# Binding an exposed strand on a luciferase-like protein

A β-strand at a protein's surface poses a double chemical problem. Its backbone needs hydrogen-bond partners in register, while the side chains around it need neighbours of suitable size and polarity. The target here was a luciferase-like domain-containing protein from Pseudomonadota, and the binder was a 93-residue minibinder.

Target sequence: MKVGLFVTNQQYLSTDMVSALDDQIAMVHPIRDKGWDSLFSGQHYLNEGNNQQLQIVPLLARLIPEAGEMTVGMGILLLNLHNPVYTAETVATLDVLARGNFIFGVGLGYRDVEFDAFGVPKGQRAKRFVEYLDLVKRLWTEESVTHHSETCHLDNVHMNLRPVQRPFRRSGSRPTTTALSNGQPT

Starting binder: GELKLFDFDFDELEFEGDNTDYKFFKFGNIYFLIITVRNEDDDDDSEVYIFAIEYDPDEKSALLLAMVHIELDENTDESDVKKIVDLLEELYN

A model of the two together, with the target as the first chain:
């Protein structure tokens, strides 16, 4: 039996977020001690309604040392909202923190407020997703990357920091103990 | 549905009805929806999804607190799933 946990990290506006963080950290210990296989959290910006949420990268960085042998991962990072160099370096760092046991789960955003705030035309979301996923993989694996588009200019660059996993086999599309893409299974 | 779960739409989680069992119940302030998806060719490939949902009737709002995904094997039975549900209740109690 394989068991994965996805915590939303979504809280009511009345919640004391320091206490909520302490509670989330403390919750990792029982599931680790019970031998659960994986732990994931999700990403949004500018949550609407009675909802606030910690950002995924610092949260997962804080949870990784608490997780023991559990796989920790993103379910999901909003890939097309972020510069691919930022993503490649950040995820490689998280994989170092996780000692090669990190899952890079990515997805498309759907919320207009996020695309507007990040200056990403929603009609370009699929094109940017494909471009940025390709660039992240190339930055991790290739000796030199050259790429010029309207959104990214790389000229014969080499990324020194690499993921511990080689190749980085896990994506948000893997179905086992798994990442969710914005609450939509695919 | 009228229940809004952030990052989650129950209508988009369409499982095949004949191969899919649903259990829904309340324990304390938390609603549990348990979805079992059976593989007709091999029961060992069955999967269980457990959703823990906090509902505030005064605000008419809900939070999806967690989802657990279980890949069953030949050594797994209903008591193992119940242990996971009991642990979730303890974590969010």
């Amino acid at each position: 039996m394989k068991v994965g946990l996805f915590v939303t990290n979504q809280q009511y506006l009345s919640t004391d977020m320091v206490s909520a963080l302490d509670d989330q950290i403390a919750m990792v210990h029982p599931i680790r001690d019970k031998g659960w296989d994986s732990l994931f959290s999700g990403q949004h910006y500018l949550n609407e309604g009675n909802n606030q949420q910690l950002q995924i990268v610092p949260l997962l960085a804080r949870l990784i040392p608490e997780a023991g042998e559990m796989t920790v991962g993103m379910g999901i990072l909003l890939l097309n909202l972020h510069n691919p160099v930022y993503t490649a370096e950040t995820v490689a760092t998280l994989d170092v923190l996780a000692r090669g046991n990190f899952i890079f789960g990515v997805g498309l955003g759907y919320r207009d407020v996020e695309f507007d705030a990040f200056g990403v035309p929603k009609g370009q979301r699929a094109k940017r997703f494909v471009e940025y996923l390709d660039l992240v993989k190339r930055l991790w694996t290739e000796e030199s990357v050259t790429h010029h588009s309207e959104t990214c200019h790389l000229d014969n660059v080499h990324m020194n920091l690499r993921p511990v996993q080689r190749p980085f086999r896990r994506s948000g599309s893997r179905p086992t103990t798994t990442a969710l893409s914005n609450g939509q299974p695919t | 549905g009228e229940l809004k779960l952030f990052d989650f739409d129950f209508d988009e989680l369409e499982f095949e009805g004949d191969n899919t069992d649903y259990k829904f119940f309340k324990f304390g302030n938390i609603y549990f929806l348990i979805i079992t998806v059976r593989n007709e060719d091999d029961d060992d490939d069955s999967e269980v999804y457990i959703f823990a949902i906090e509902y505030d009737p005064d605000e008419k709002s809900a939070l999806l607190l967690a989802m657990v995904h279980i890949e069953l094997d030949e050594n797994t039975d209903e008591s193992d799933v119940k242990k996971i549900v009991d642990l979730l209740e303890e974590l969010y109690n």

All structures and changes in binding came from computation, not experiment.

At the start, the binder's fourth strand paired with the backbone of target Lys2, Gly4, Phe6 and Thr8, and its helix lay against target Met1, Met27 and Trp36. Each step made substitutions in the template, the best binder so far.

## Step 1: Glu54Phe, Ala62Val, Leu88Asn

Glu54 lay against target Tyr12 with a backbone hydrogen bond, Ala62 grazed the same residue, and Leu88 grazed target Leu5 and Trp36. The predicted call was flat, and the template stayed. Phe54 kept the packing without the bond, while Val62 and Asn88 remained marginal.

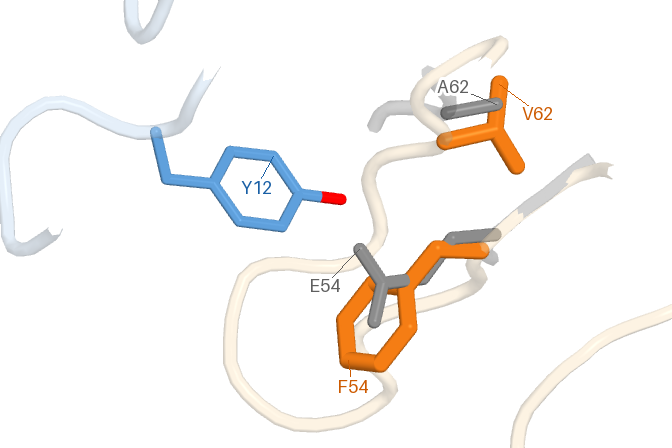
Glu54Phe and Ala62Val beside target Tyr12, with old side chains gray, new ones orange and target residues blue. Here and below, any dashes link polar atoms that lie close in one sampled model; only those that persist from model to model count as bonds in the text.

## Step 2: Phe6Ser, Glu12Gly, Ala66Thr

Binder Phe6 and Glu12 had no lasting contacts, and Ala66 brushed target Leu5 and Phe6. Given these substitutions, the model expected diminished binding. Thr66 hydrogen-bonded to the backbone of target Phe6, but the binder moved, and the contacts left the loss unexplained.

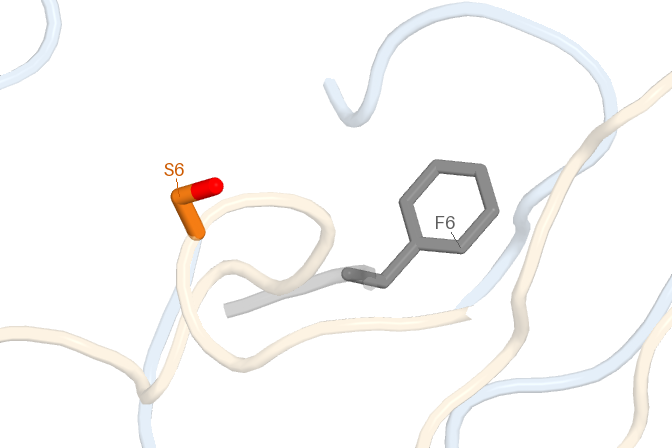
Phe6Ser, with the old binder overlaid on the new pose and no target residue close enough to draw.

## Step 3: Phe6Thr, Ile70Trp, Tyr92Val

Ile70 rested on target Met1 and Val3, Tyr92 rested on target Met27, and binder Phe6 was free. The change seemed to hurt predicted binding badly, leaving no reliable placement. Tryptophan may have been too bulky, though the shorter Val92 could also have contributed.

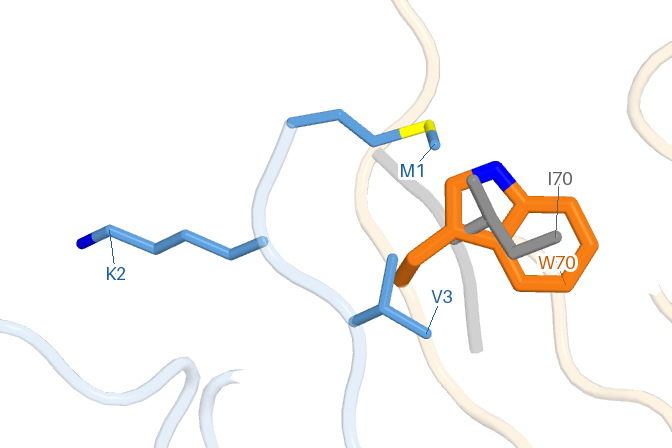
Ile70Trp near target Met1, Lys2 and Val3.

## Step 4: Leu63Asp, Glu71Asp

Leu63 nestled against target Gln10, Gln11 and Tyr12, while Glu71 paired with the backbone of target Lys2. The computed call was sharply down, with no dependable complex. Aspartate favors strands poorly, and at 63 it also replaced hydrophobic surface with charge.

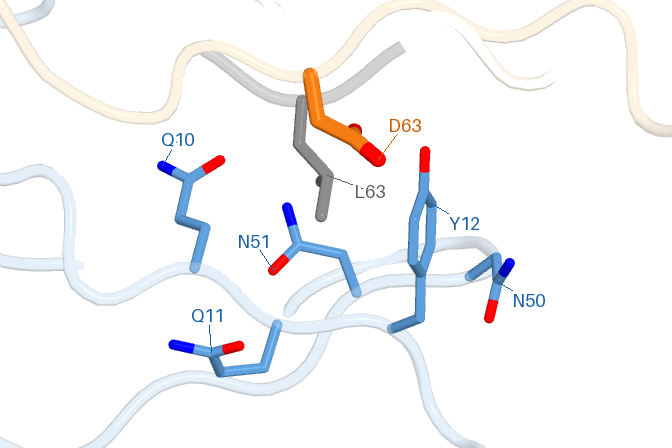
Leu63Asp overlaid on the earlier design's pose, near target Gln10, Gln11, Tyr12, Asn50 and Asn51.

## Step 5: Leu63Val, Ile70Gln

Leu63 and Ile70 held opposite ends of the pairing strand, at target Tyr12 and Met1 respectively. The model expected greatly diminished binding and could not place the binder with confidence. Shortening one hydrophobic anchor while making the other polar probably loosened the strand.

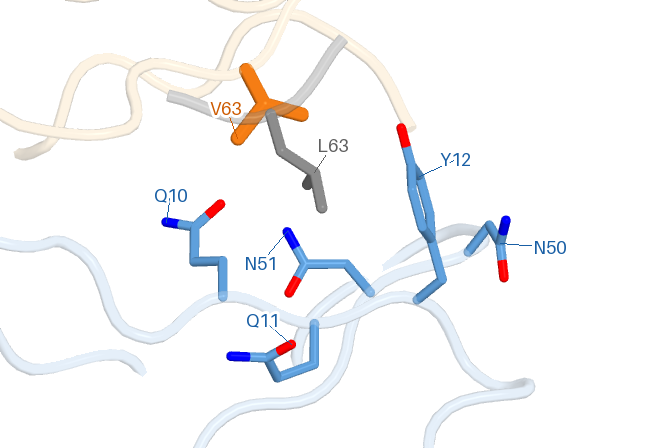
Leu63Val near target Gln10, Gln11, Tyr12, Asn50 and Asn51.

## Step 6: Asp7Leu, Asp73Tyr

Both sat in loops, Asp7 without a regular partner and Asp73 hydrogen-bonded to the backbone of target Met1. The pair seemed to hurt predicted binding. Neither replacement engaged the target, and binder Thr76 and Ile84 also left Met1, suggesting that this end had loosened.

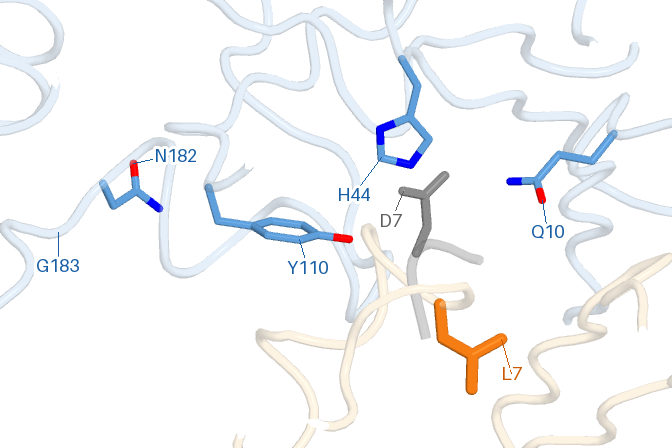
Asp7Leu near target Gln10, His44 and Tyr110.

## Step 7: Leu13Glu, Leu64Ser, Glu71Lys

Leu13 was free, Leu64 lay against target Thr8 with a backbone hydrogen bond, and Glu71 paired with target Lys2. The predicted call was down. The backbone bonds survived, but Ser64 lost the packing, and Lys71 may have been repelled by target Lys2.

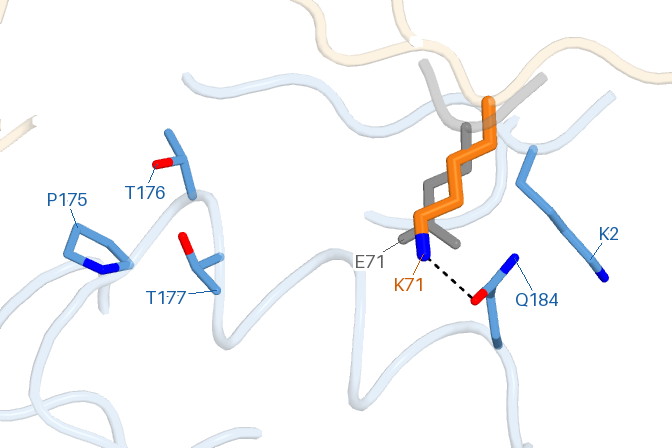
Glu71Lys near target Lys2, Pro175 and Thr176.

## Step 8: Glu54Asn, Leu87Phe

Glu54, on the third strand, touched target Tyr12, and Leu87, on the helix, touched target Lys34 and Trp36. Given this pair, the model expected improved binding, and the variant became the template.

Asn54 added a side-chain hydrogen bond to Tyr12, against which binder Ser61 now settled. Phe87 kept leucine's partners and reached target Pro30 and Ile31, although binder Ile70 left target Val3 and binder Leu91 left Pro30. The broad ring plausibly covered this largely nonpolar patch better, but neither substitution was tested alone.

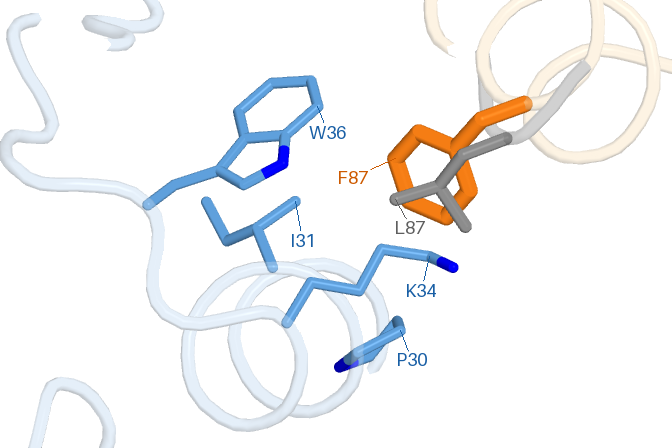
Leu87Phe among target Pro30, Ile31, Lys34 and Trp36.

## Step 9: Glu12Gly, Asn54Glu

Glu12 had no partner, while Asn54 hydrogen-bonded to target Tyr12. The change seemed to hurt predicted binding. Glu54 retained only packing, binder Ser61 lost its packing with Tyr12, and Gly12 skimmed target Ser181 to Gly183. Asparagine may have fitted better, but glycine, also present in step 2, could have been responsible.

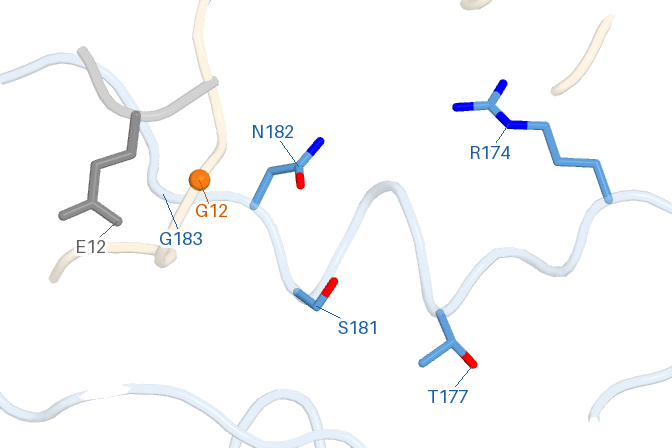
Glu12Gly near target Ser181, Asn182 and Gly183.

## Step 10: Glu12Ile, Tyr49Arg, Asp73Asn

Glu12 was free, Tyr49 grazed target Leu180, and Asp73 bonded to the backbone of target Met1. The computed call was flat, so the template stood. Ile12 stayed free, Arg49 brushed target Ala179, and Asn73 only skimmed Met1, so that hydrogen bond appeared dispensable.

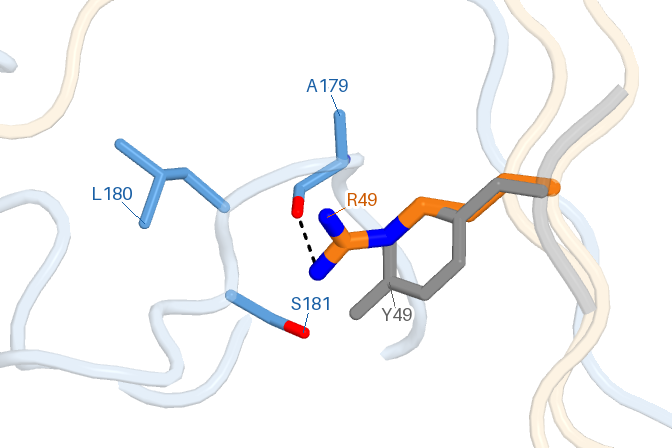
Tyr49Arg near target Ala179, Leu180 and Ser181.

## Step 11: Met67Leu, Asp73Val

Met67 met target Phe6 through both backbone and side chain, and Asp73 bonded to target Met1. The model expected greatly diminished binding. Leu67 kept the pairing but lost the packing, Val73 lost its hydrogen bond, and binder Asn54 lost its side-chain bond. Since Asn73 had been tolerated, the likelier causes were leucine's shorter reach or a hydrophobic residue at 73.

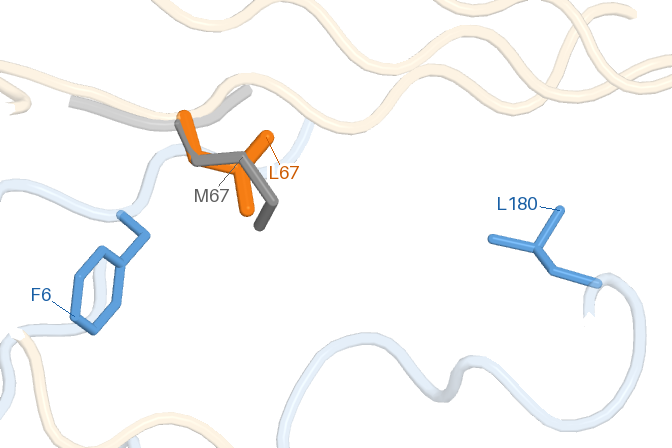
Met67Leu near target Phe6 and Leu180.

## Step 12: Glu12Arg, Asp56Asn

Glu12 was unengaged, and Asp56 lay against target Tyr12 with a backbone hydrogen bond. The change seemed to do little to predicted binding and was not kept. Asn56 preserved those contacts, so the charge appeared unnecessary. Arg12 reached target Thr186, while binder Asn54 and Ser61 loosened at Tyr12.

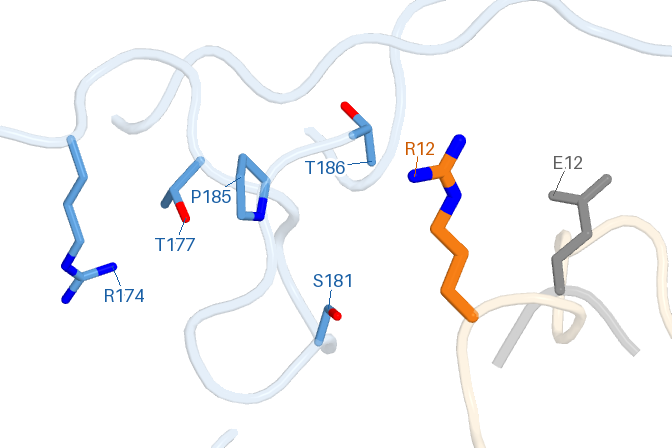
Glu12Arg near target Arg174, Pro185 and Thr186.

## Step 13: Asp11Met, Glu12Lys, Ala66Pro

Asp11 and Glu12 were free loop residues, and Ala66 brushed target Leu5 through Thr8. The predicted call was sharply down, with no trustworthy placement. Proline lacks a backbone NH and probably distorted the pairing strand, though it was not tested alone.

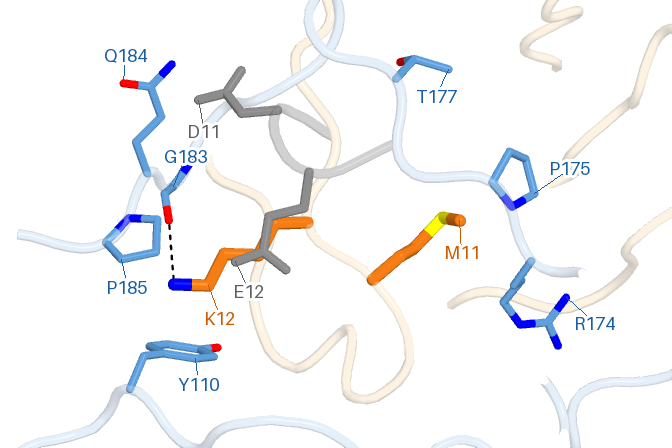
Glu12Lys and Asp11Met near target Tyr110, Arg174 and Gln184.

## Step 14: Lys4Leu, Phe6Asn, Leu91Gly

Lys4 rested on target Tyr110, binder Phe6 grazed target Gln10, and Leu91 lay on target Met27. The model expected essentially unaltered binding, and the template stayed. Leu4 and Gly91 lost contact, and Asn6 skimmed Tyr110. Binder Phe87 moved from target Lys34 to Met27, perhaps compensating.

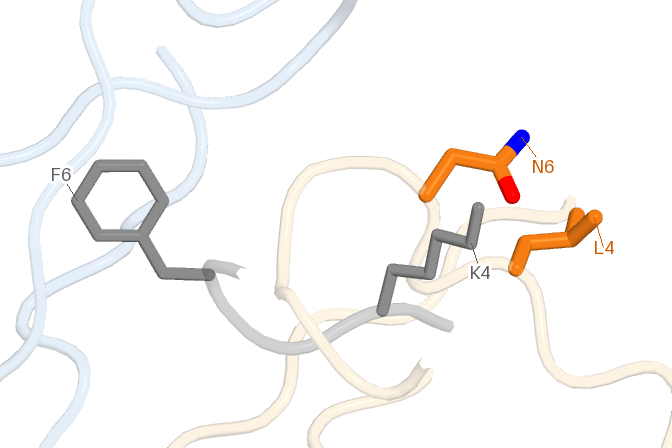
Phe6Asn and Lys4Leu, with the old binder overlaid on the new pose and no target residue close enough to draw.

## Step 15: Asp7Gly, Leu63Val

Asp7 grazed target His44 and Tyr110, while Leu63 touched target Gln10, Gln11, Tyr12 and Asn51. The pair seemed to hurt predicted binding. Gly7 gained a backbone hydrogen bond to His44, but Val63 lost Gln11 and Asn51, suggesting that valine was too short.

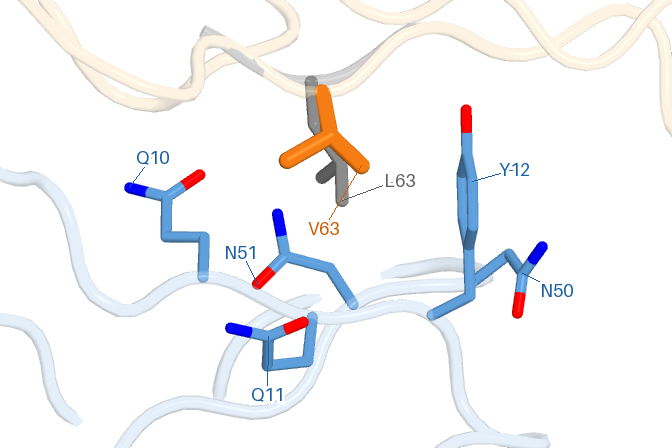
Leu63Val near target Gln10, Gln11, Tyr12, Asn50 and Asn51.

## Step 16: Glu14Ile, Leu63Phe, Thr76Ile

Glu14 was free, Leu63 sat between target Gln11, Tyr12 and Asn51, and Thr76 touched target Met1. The computed call was sharply down. Neither isoleucine engaged, Phe63 lost Gln11 and Asn51, and binder Asn54, Asp56 and Ser61 all loosened at Tyr12. The ring may have fitted poorly and displaced its neighbours.

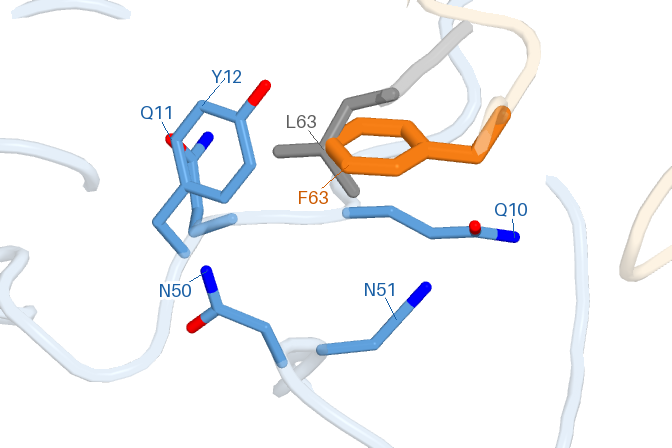
Leu63Phe near target Gln10, Gln11, Tyr12, Asn50 and Asn51.

## Step 17: Leu64Ala, Ile84Tyr

Leu64 lay against target Thr8, and Ile84 against target Met1, Val3 and Trp36. The model expected diminished binding. Tyr84 kept those partners, but Ala64 retained only its backbone bond, and binder Ser61 let go of target Tyr12. As with serine, a small residue at 64 may have left Thr8 uncovered.

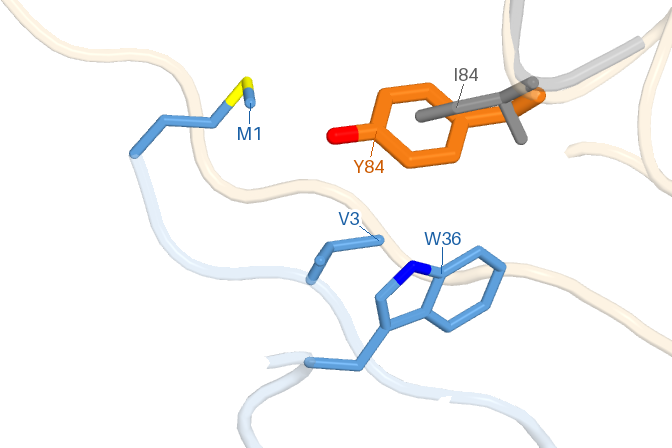
Ile84Tyr among target Met1, Val3 and Trp36.

## Step 18: Phe10Leu, Ser61Gln, Ala66Ile

Phe10 was free, Ser61 touched and hydrogen-bonded to target Tyr12 and Asn50, and Ala66 brushed the target strand. The change seemed to help predicted binding, and the variant became the template.

Ile66 filled space against target Leu5 and Val7, plausibly because it is both hydrophobic and strand-favoring, a combination that threonine and proline lacked. Gln61 bonded to the backbone of Asn50, and binder Glu59 engaged Tyr12 and target Ser14. Leu10 stayed free, and Asn54 lost its side-chain bond. Credit could not be assigned to any one substitution.

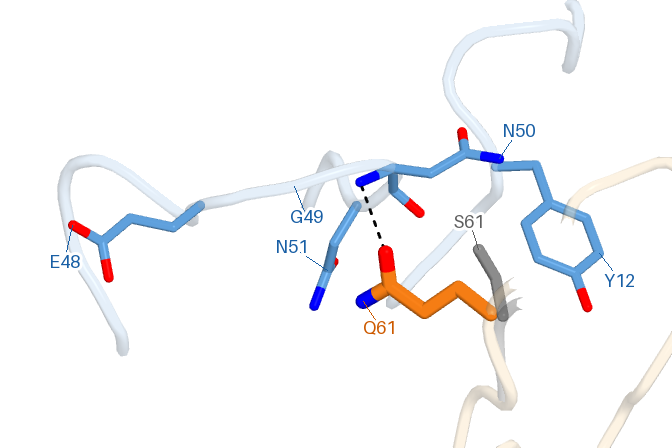
Ser61Gln near target Tyr12, Glu48, Gly49, Asn50 and Asn51.

## The final design

The best design carried Phe10Leu, Glu54Asn, Ser61Gln, Ala66Ile and Leu87Phe. Its predicted binding was far better than that of the start, with a confidently modelled interface.

Final binder: GELKLFDFDLDELEFEGDNTDYKFFKFGNIYFLIITVRNEDDDDDSEVYIFAINYDPDEKQALLLIMVHIELDENTDESDVKKIVDFLEELYN

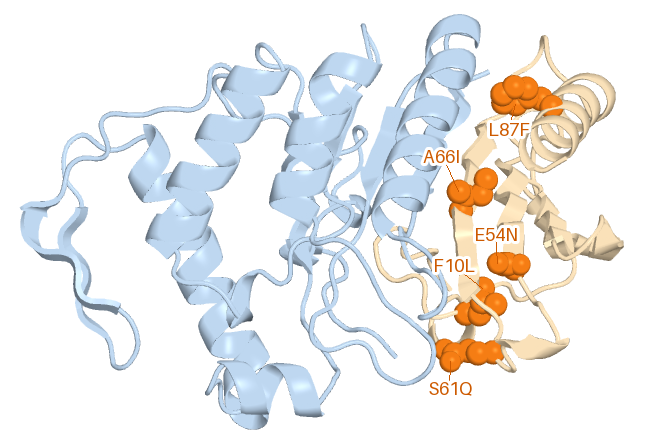
The final complex, with the target pale blue, the binder pale orange and side chains that differ from the start as orange spheres.

## What this target wants

The predictions favored an unbroken binder strand paired through positions 65, 67, 69 and 71, with hydrophobic side chains of matching shape: Leu63 beside target Tyr12, Leu64 on target Thr8, Ile66 against target Leu5 and Val7, Met67 on target Phe6 and Ile70 on target Met1. On the helix, they favored Ile84 and aromatic Phe87 around target Trp36. Near target Tyr12 and Asn50, polar Asn54, Glu59 and Gln61 suited the site, although the side-chain bond from Asn54 was not essential.

Because substitutions came in groups, the cautions are inferences. The predictions disfavored proline or aspartate substitutions in the pairing strand, smaller or aromatic residues at 63, small ones at 64, bulky or polar ones at 70, and valine or tyrosine at 73.